Designing a minibinder for the Blochmannia ferric uptake regulation protein

The target is the ferric uptake regulation protein of Blochmannia, or possibly one domain of it, from a family of metal-sensing transcriptional regulators.

Target sequence: MNTNIQKILTQIKKLCEQRCVRLTPQRLAVLRLMSQYNGAISAYDLLHLLRQSSLPHAKPSTIYRALNFLLAQGFIHRIESTNSFMLCRYFFELSHNFAFFICKSCKQVTEQTTKGIEEILQNTAKITGFTMFNNVIEAHGLCPKCITLELRPHFKP

The starting binder has 66 residues: PSKEELRQMKIAQTQREIGAADRAIAAHEEQVKTGGEKEQMRLHGRMQRIRKSKKMLQKILAYLRQ

Structure prediction before any mutation:
């Protein structure tokens, strides 16, 4: 059992109580599935996982109602470039700007807090007269695992 | 037009766009009832994006009214 995941789930339950919103069994089931999945996952794949685990008759509306709730509460992120979703691991941080590092080879996504970048963006927006309501930073590249594979010689006898 | 007239025009336009988003969501909800699973997933995805766009319009509206 991953103790970081248990901490995240406990914090989410506490926030739902504080916000007077219900973390229904279905919403919790989707959240637990996402916590077991390292990185981002599509709504389609989540639906199939949910059917295999606890709700064999789940419909597209079932998964999207849960995703909409989790997005609205800030417990998950949508990765715009891949139209997928991932658990927010830093929702308790005071800084709410995140960068997503997306591996083009294996498609894994890593969430990183971007301390300092928020200030740069706000200052740039201020100087140019742009009113910024939110931002999303997605960086595309190769993860440490995949860059190691790309750098290895591909010798075929 | 004056700055205040322009602001009121933008408020009205933003309100119309919010209404259009609501109507689009309602239309998609009806289409979902008769679609196959792949189409239902697509329609729900579209509705989610429309709701995100609507949320941005609501922020703009609040800004214009302050």
């Amino acid at each position: 059992m991953n103790t970081n995941i248990q901490k995240i789930l406990t914090q989410i339950k506490k926030l739902c109580e504080q916000r007077c919103v219900r973390l229904t069994p279905q919403r919790l089931a989707v959240l637990r599935l996402m916590s077991q999945y390292n990185g981002a996952i599509s709504a389609y794949d989540l639906l199939h996982l949910l059917r295999q685990s606890s709700l064999p008759h789940a419909k597209p509306s079932t998964i999207y109602r849960a995703l909409n709730f989790l997005l609205a509460q800030g417990f998950i992120h949508r990765i715009e470039s891949t139209n997928s979703f991932m658990l927010c691991r830093y929702f308790f941080e005071l800084s709410h700007n995140f960068a997503f590092f997306i591996c083009k080879s294996c498609k894994q996504v890593t969430e990183q807090t971007t301390k300092g970048i928020e200030e740069i963006l706000q200052n740039t927006a201020k100087i140019t007269g742009f009113t910024m309501f939110n931002n999303v930073i997605e960086a595309h590249g190769l993860c440490p695992k995949c860059i190691t594979l790309e750098l290895r010689p591909h010798f075929k006898p | 037009p004056s700055k205040e007239e322009l602001r009121q025009m933008k408020i009205a336009q933003t309100q119309r766009e919010i209404g259009a988003a609501d109507r689009a969501i309602a239309a998609h909800e009806e289409q979902v009832k008769t679609g196959g699973e792949k189409e239902q997933m697509r329609l729900h995805g579209r509705m989610q994006r429309i709701r995100k766009s609507k949320k941005m319009l609501q922020k703009i509206l609040a800004y214009l009214r302050q």

The binder's second helix lies across a site that includes the target's helical residues Arg51, Pro60, Tyr64, Asn68 and Leu71, strand residues Arg78 and Phe85, and loop residues Glu80 and Phe133. All structures here, and all verdicts on binding, come from computation rather than measurement. Mutations are always in the binder, and each mutant is built on and compared with the running best.

1. Good or bad for binding: p.Glu37Ala with p.Lys59Arg? Very bad, by prediction. Binder Glu37 had formed a salt bridge with target Arg51 and rested on target Pro60, while binder Lys59 lay against target Phe133. The mutant cannot be placed reliably, so its contacts are unknown. Alanine cannot form that bridge, a plausible but unproven cause.

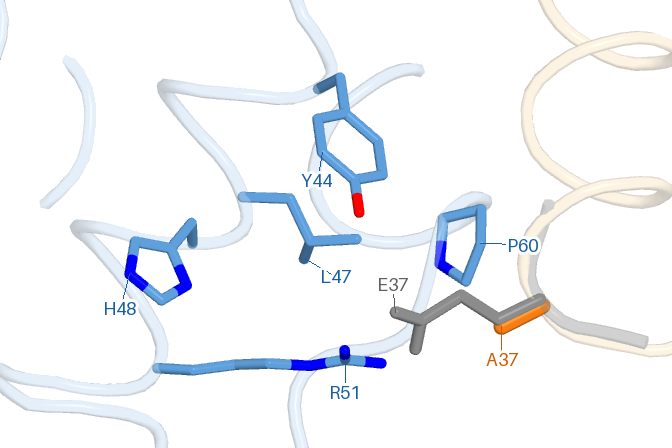
The p.Glu37Ala mutation near target Arg51 and Pro60, with the old side chain gray, the new one orange and target residues blue. In every panel, a dashed line is a polar contact in that particular model; the discussion ignores those that don't recur across predictions.

2. How would you describe the impact of p.His44Tyr, p.Lys59Trp and p.Tyr63Val on binding? Negligible, the prediction says. The binder's new Tyr44 meets target Pro60, Ser61 and Tyr64, as histidine did. Binder Trp59 and Val63 both retain target Phe133, though the smaller valine loses target Thr131. These positions seem to allow some variety.

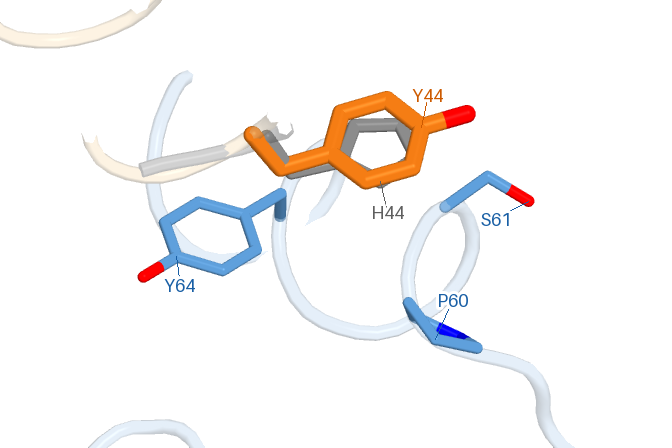
The p.His44Tyr mutation beside target Pro60, Ser61 and Tyr64.

3. Do p.Gly19Ala, p.Arg51Glu and p.Lys52Glu damage binding? They don't; predicted binding improves, and this mutant becomes the running best. Binder Lys52 had bridged to target Glu80 but sat near the positive target Arg78. Glutamate gives up the bridge and removes the repulsion, only grazing Arg78. Binder position 51 loses a faint contact with target Asn68, and Ala19, off the interface, may steady the first helix. Any of the three could contribute.

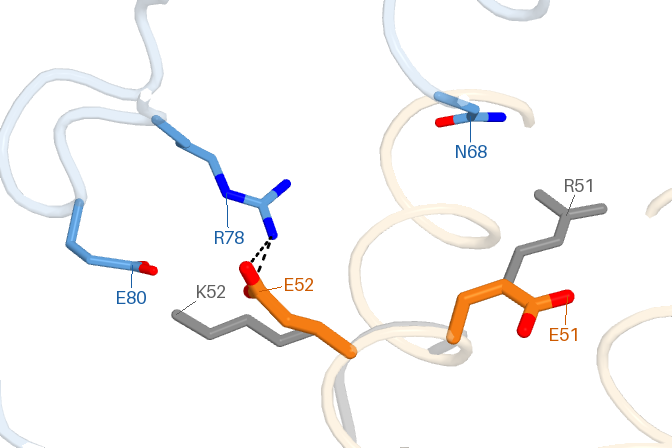
The p.Lys52Glu and p.Arg51Glu mutations with target Asn68, Arg78 and Glu80.

4. Are p.Ile25Leu, p.Ser53Glu and p.Lys59Gln good or bad for binding? Neither, as modelled. Binder positions 25 and 53 have no lasting contact with the target before or after. Binder Gln59 lies against target Phe133 as lysine did, suggesting that this contact needs no positive charge.

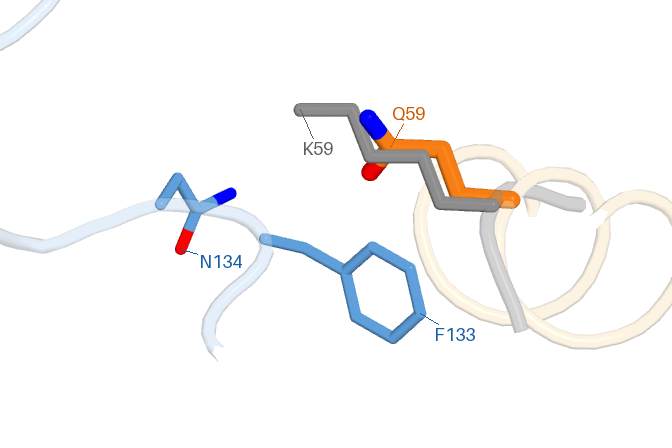
The p.Lys59Gln mutation near target Phe133 and Asn134.

5. What impact do p.Gln40Asn and p.Gln48Ala have on binding? A negative one is predicted. Binder Asn40 preserves the contact with target Pro60. Binder Gln48, however, had nestled among target Tyr64, Leu71 and Phe85 and hydrogen-bonded to target Asn68, whereas alanine reaches only Tyr64. Leaving this largely hydrophobic pocket underfilled is the likelier cause.

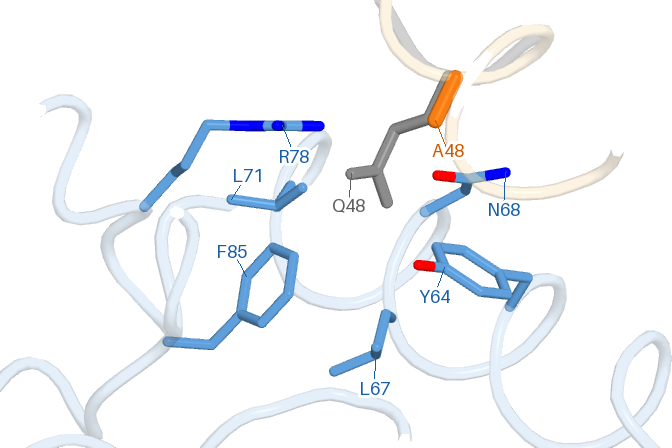
The p.Gln48Ala mutation with target Tyr64, Asn68, Leu71 and Phe85.

6. Does binding suffer from p.Gly45Met with p.Gln48Leu? It doesn't; predicted binding improves greatly, making this the running best. Binder Leu48 gives up the hydrogen bond but fits against target Tyr64, Leu67, Asn68, Leu71 and Phe85. Binder Met45 covers target Ala43 and Tyr64, where glycine merely brushed Tyr64. Burying more nonpolar surface probably explains the pair's gain.

Neighbours adjust too. Binder Met41 trades target Ile63 and Tyr64 for target Leu47, binder Met47 reaches target Tyr64, and binder Arg49 leans on target Arg78. In this design, binder Glu51 hydrogen-bonds to target Tyr64, and binder Glu52 forms a salt bridge with target Arg78.

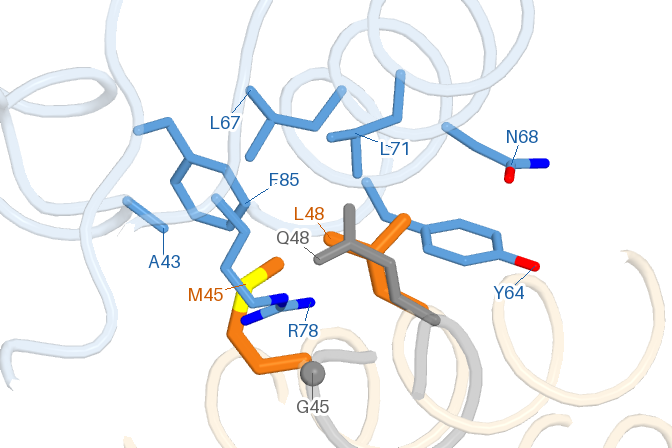
The p.Gln48Leu and p.Gly45Met mutations with target Ala43, Tyr64, Leu67, Leu71 and Phe85.

7. Good or bad for binding: p.Leu48Glu with p.Arg49Phe? Very bad, according to the computation. Binder Glu48 bridges to target Arg78 but keeps only Phe85 of leucine's partners. Binder Phe49 makes no stable contact, forfeiting arginine's salt bridge to target Glu80 and hydrogen bond to target Asn83. The new charge pair apparently cannot repay these losses.

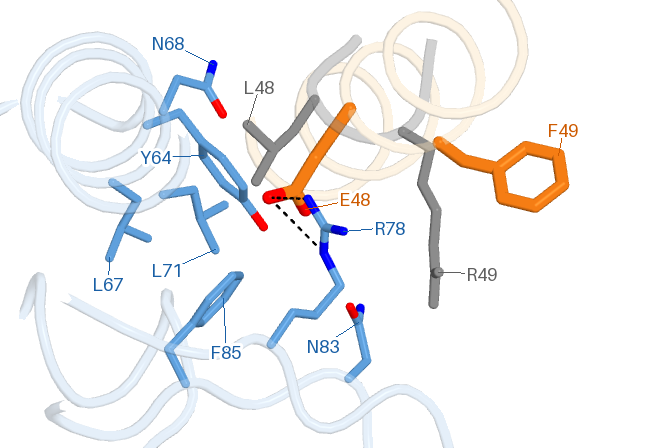
The p.Leu48Glu and p.Arg49Phe mutations with target Tyr64, Arg78, Asn83 and Phe85.

8. How do p.Glu37Asp, p.Glu51Asp and p.Glu52Asp affect binding? Very negatively, the model suggests. Yet the aspartates retain the bridges to target Arg51 and Arg78 and the hydrogen bond to target Tyr64. Binder Asp51 no longer nestles against Tyr64, and binder Asp52 loses target Leu71 and sits near the like-charged target Glu80. Length may matter alongside charge, though the contacts only partly explain so large a drop.

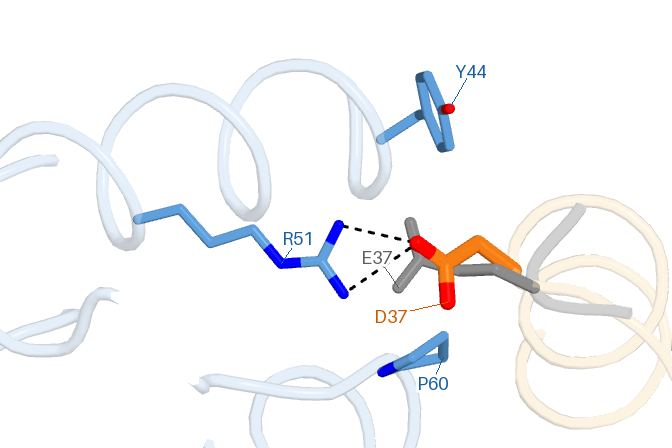
The p.Glu37Asp mutation with target Tyr44, Arg51 and Pro60.

9. Do p.His44Tyr and p.Leu48Ala damage binding? They do; predicted binding suffers. Binder Tyr44 again keeps histidine's partners, while binder Ala48 touches only target Tyr64, abandoning the rest of the pocket. Since the tyrosine appeared in the neutral second mutant, suspicion falls on the alanine.

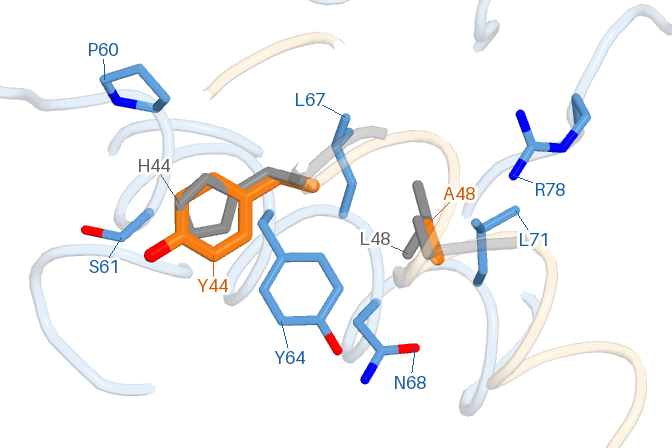
The p.Leu48Ala and p.His44Tyr mutations with target Pro60, Tyr64, Leu67 and Leu71.

10. Are p.Ile25Glu, p.Glu52Lys and p.Lys59Ala good or bad for binding? They are predicted to be very bad. Binder Lys52 regains target Glu80 but surrenders target Arg78 and Leu71, and neighbouring binder Glu51 loses target Tyr64 and Asn68. Binder Ala59 still touches target Phe133, while position 25 loses a slight contact with target Tyr64. The charge reversal is a likely culprit, although glutamate at 25 could also unsettle the fold.

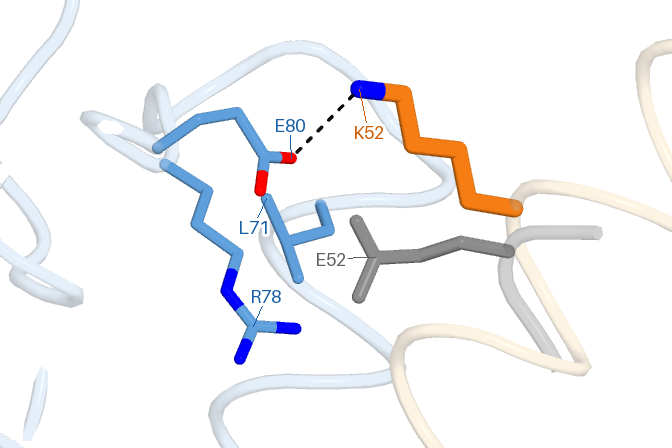
The p.Glu52Lys mutation with target Leu71, Arg78 and Glu80.

11. How would you describe the impact of p.Glu51Arg, p.Glu52Met and p.Lys55Ala? Negative for predicted binding. Binder Arg51 keeps the hydrogen bond to target Tyr64 but loses the close fit against it and target Asn68. Binder Met52 touches target Arg78 without a salt bridge, binder Ala55 falls short of target Ala72, and binder Arg49 loses its polar bonds. The cost may be spread among these changes.

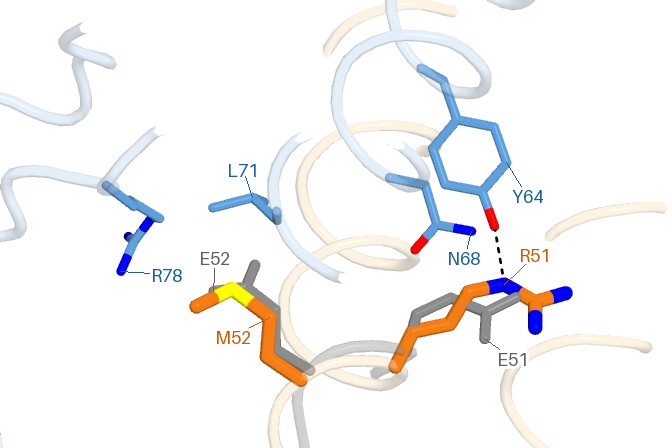
The p.Glu51Arg and p.Glu52Met mutations with target Tyr64, Asn68, Leu71 and Arg78.

12. Is binding harmed by p.Leu48Phe with p.Glu52Gln? It is, and severely, in the prediction. Binder Phe48 reaches target Arg78 but misses target Leu67, and binder Met41, Met45 and Met47 lose target Leu47, Ala43 and Tyr64, respectively. The ring may be too bulky to let the helix settle. Neutral binder Gln52 also forfeits the bridge to target Arg78, so the two effects cannot be separated.

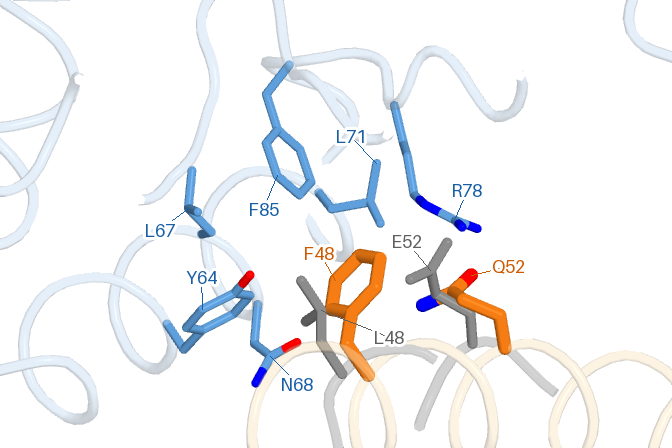
The p.Leu48Phe and p.Glu52Gln mutations with target Leu67, Leu71, Arg78 and Phe85.

13. Good or bad for binding: p.Met41Trp with p.Leu48Met? Very bad, as computed. Binder Trp41 adds target Tyr64 to methionine's partners, while binder Met48 gains target Arg78 but loses target Leu67 and Asn68. Binder His44, Met45 and Met47 all shed contacts. Tryptophan may crowd the interface, or unbranched methionine may fit the pocket less well than leucine.

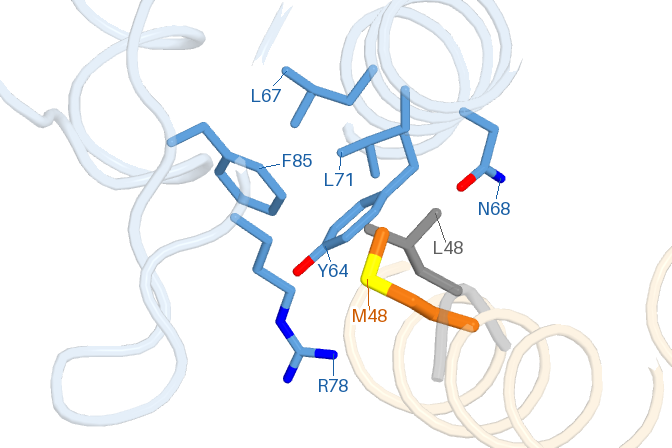
The p.Leu48Met mutation with target Tyr64, Leu67, Asn68 and Arg78.

14. What impact do p.His44Asp, p.Leu48Gln and p.Glu52Met have on binding? A strongly negative one is expected. Binder Asp44 hydrogen-bonds to target Tyr64 but leaves target Pro60 and Ser61. Binder Gln48 only skims target Tyr64 and Asn68, and binder Met52 has no lasting partner. The binder shifts on the target, plausibly because several anchors weaken together.

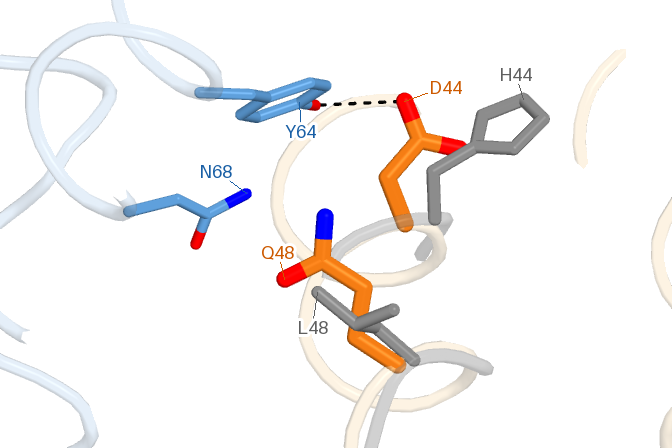
The p.Leu48Gln and p.His44Asp mutations near target Tyr64 and Asn68, with the old binder superimposed on the new pose.

15. Do p.Glu51Lys and p.Lys55Ala damage binding? They do; modelled binding declines. Binder Lys51 hydrogen-bonds to target Tyr64 but lacks glutamate's snug contact with it and target Asn68. Binder Ala55 again loses target Ala72. This echoes the eleventh mutant with binder Glu52 intact, but it leaves open whether position 51 or 55 matters more.

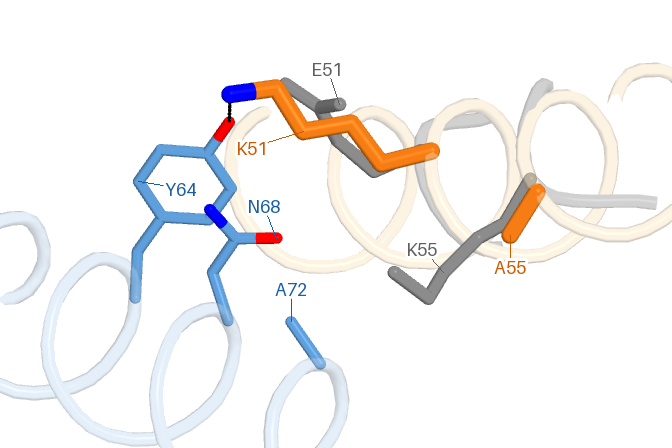
The p.Glu51Lys and p.Lys55Ala mutations with target Tyr64, Asn68 and Ala72.

16. Are p.Thr34Gly and p.Tyr63Phe good or bad for binding? Bad, by prediction. Binder Phe63 keeps target Thr131 and Phe133, and position 34 has no stable contact either way, so the mutated residues' contacts don't explain it. Binder Glu51 and Glu52 do loosen against target Tyr64 and Leu71, perhaps because glycine makes the first helix more flexible.

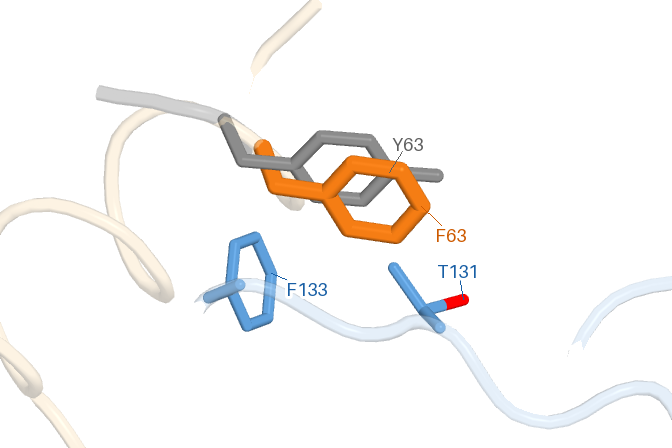
The p.Tyr63Phe mutation beside target Thr131 and Phe133.

17. How do p.Glu37Leu, p.Leu48His and p.Glu51Asp affect binding? Very negatively, the computation indicates. Binder Leu37 keeps target Pro60 but cannot bridge to target Arg51. Binder His48 touches target Tyr64 and hydrogen-bonds to target Asn68, yet leaves the pocket's Leu67, Leu71 and Phe85. Binder Asp51 loses its hold altogether. Both charge pairing and hydrophobic burial seem to suffer.

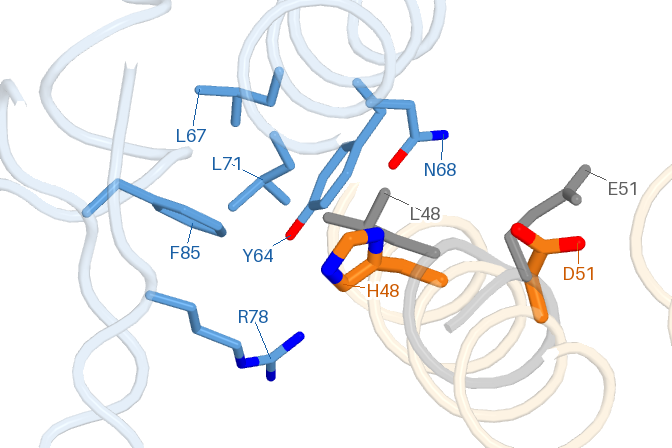
The p.Leu48His and p.Glu51Asp mutations with target Tyr64, Asn68, Leu71 and Phe85.

18. Does binding suffer from p.Met41Tyr, p.Lys55Asn and p.Ile60Met? It doesn't; predicted binding is stable. Binder Tyr41 loses target Leu47 but hydrogen-bonds to the backbone of target Tyr44, perhaps an even trade. Binder Asn55 just grazes target Ala72, and binder Met60 keeps isoleucine's contact with target Phe133.

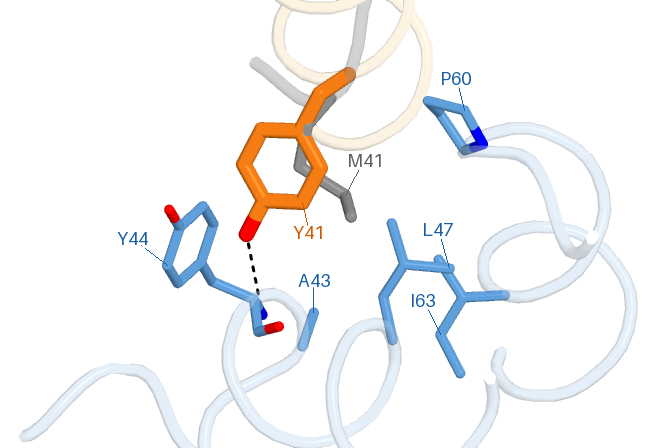
The p.Met41Tyr mutation with target Ala43, Tyr44, Leu47 and Pro60.

The overall best is the sixth mutant, carrying p.Gly19Ala, p.Gly45Met, p.Gln48Leu, p.Arg51Glu and p.Lys52Glu. It is predicted to bind far better than the starting design, and its interface is modelled with confidence.

Final sequence: PSKEELRQMKIAQTQREIAAADRAIAAHEEQVKTGGEKEQMRLHMRMLRIEESKKMLQKILAYLRQ

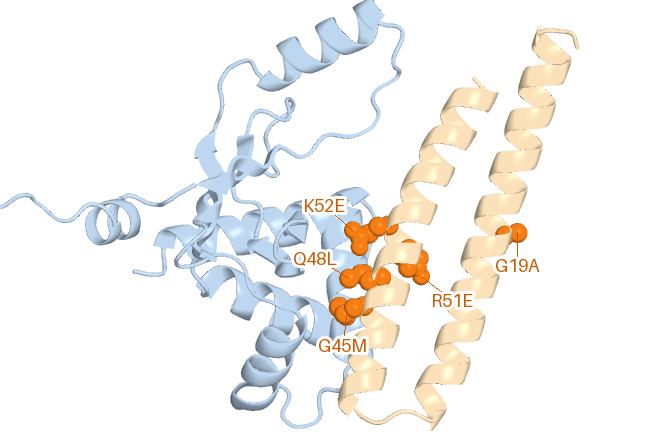
The whole final complex, with the target pale blue, the binder pale orange and side chains that differ from the start as orange spheres.

What does this target want? Because the mutations came in groups, each preference is an inference. The predictions favor a hydrophobic centre, with binder Leu48 in the pocket of target Tyr64, Leu67, Leu71 and Phe85, and binder Met45 over target Ala43 and Tyr64. Around it, they favor glutamates at binder positions 37, 51 and 52, facing target Arg51, Tyr64 and Arg78, respectively, and binder Arg49 reaching target Glu80 and Asn83.

There is more latitude elsewhere on the binder: methionine or tyrosine at 41, histidine or tyrosine at 44, and varied side chains at 59, 60 and 63 against target Phe133. The predictions argue against small, polar or aromatic replacements for binder Leu48, and even methionine is doubtful there. They also discourage shortening the three glutamates together, removing or reversing their charges, and placing glycine at binder position 34.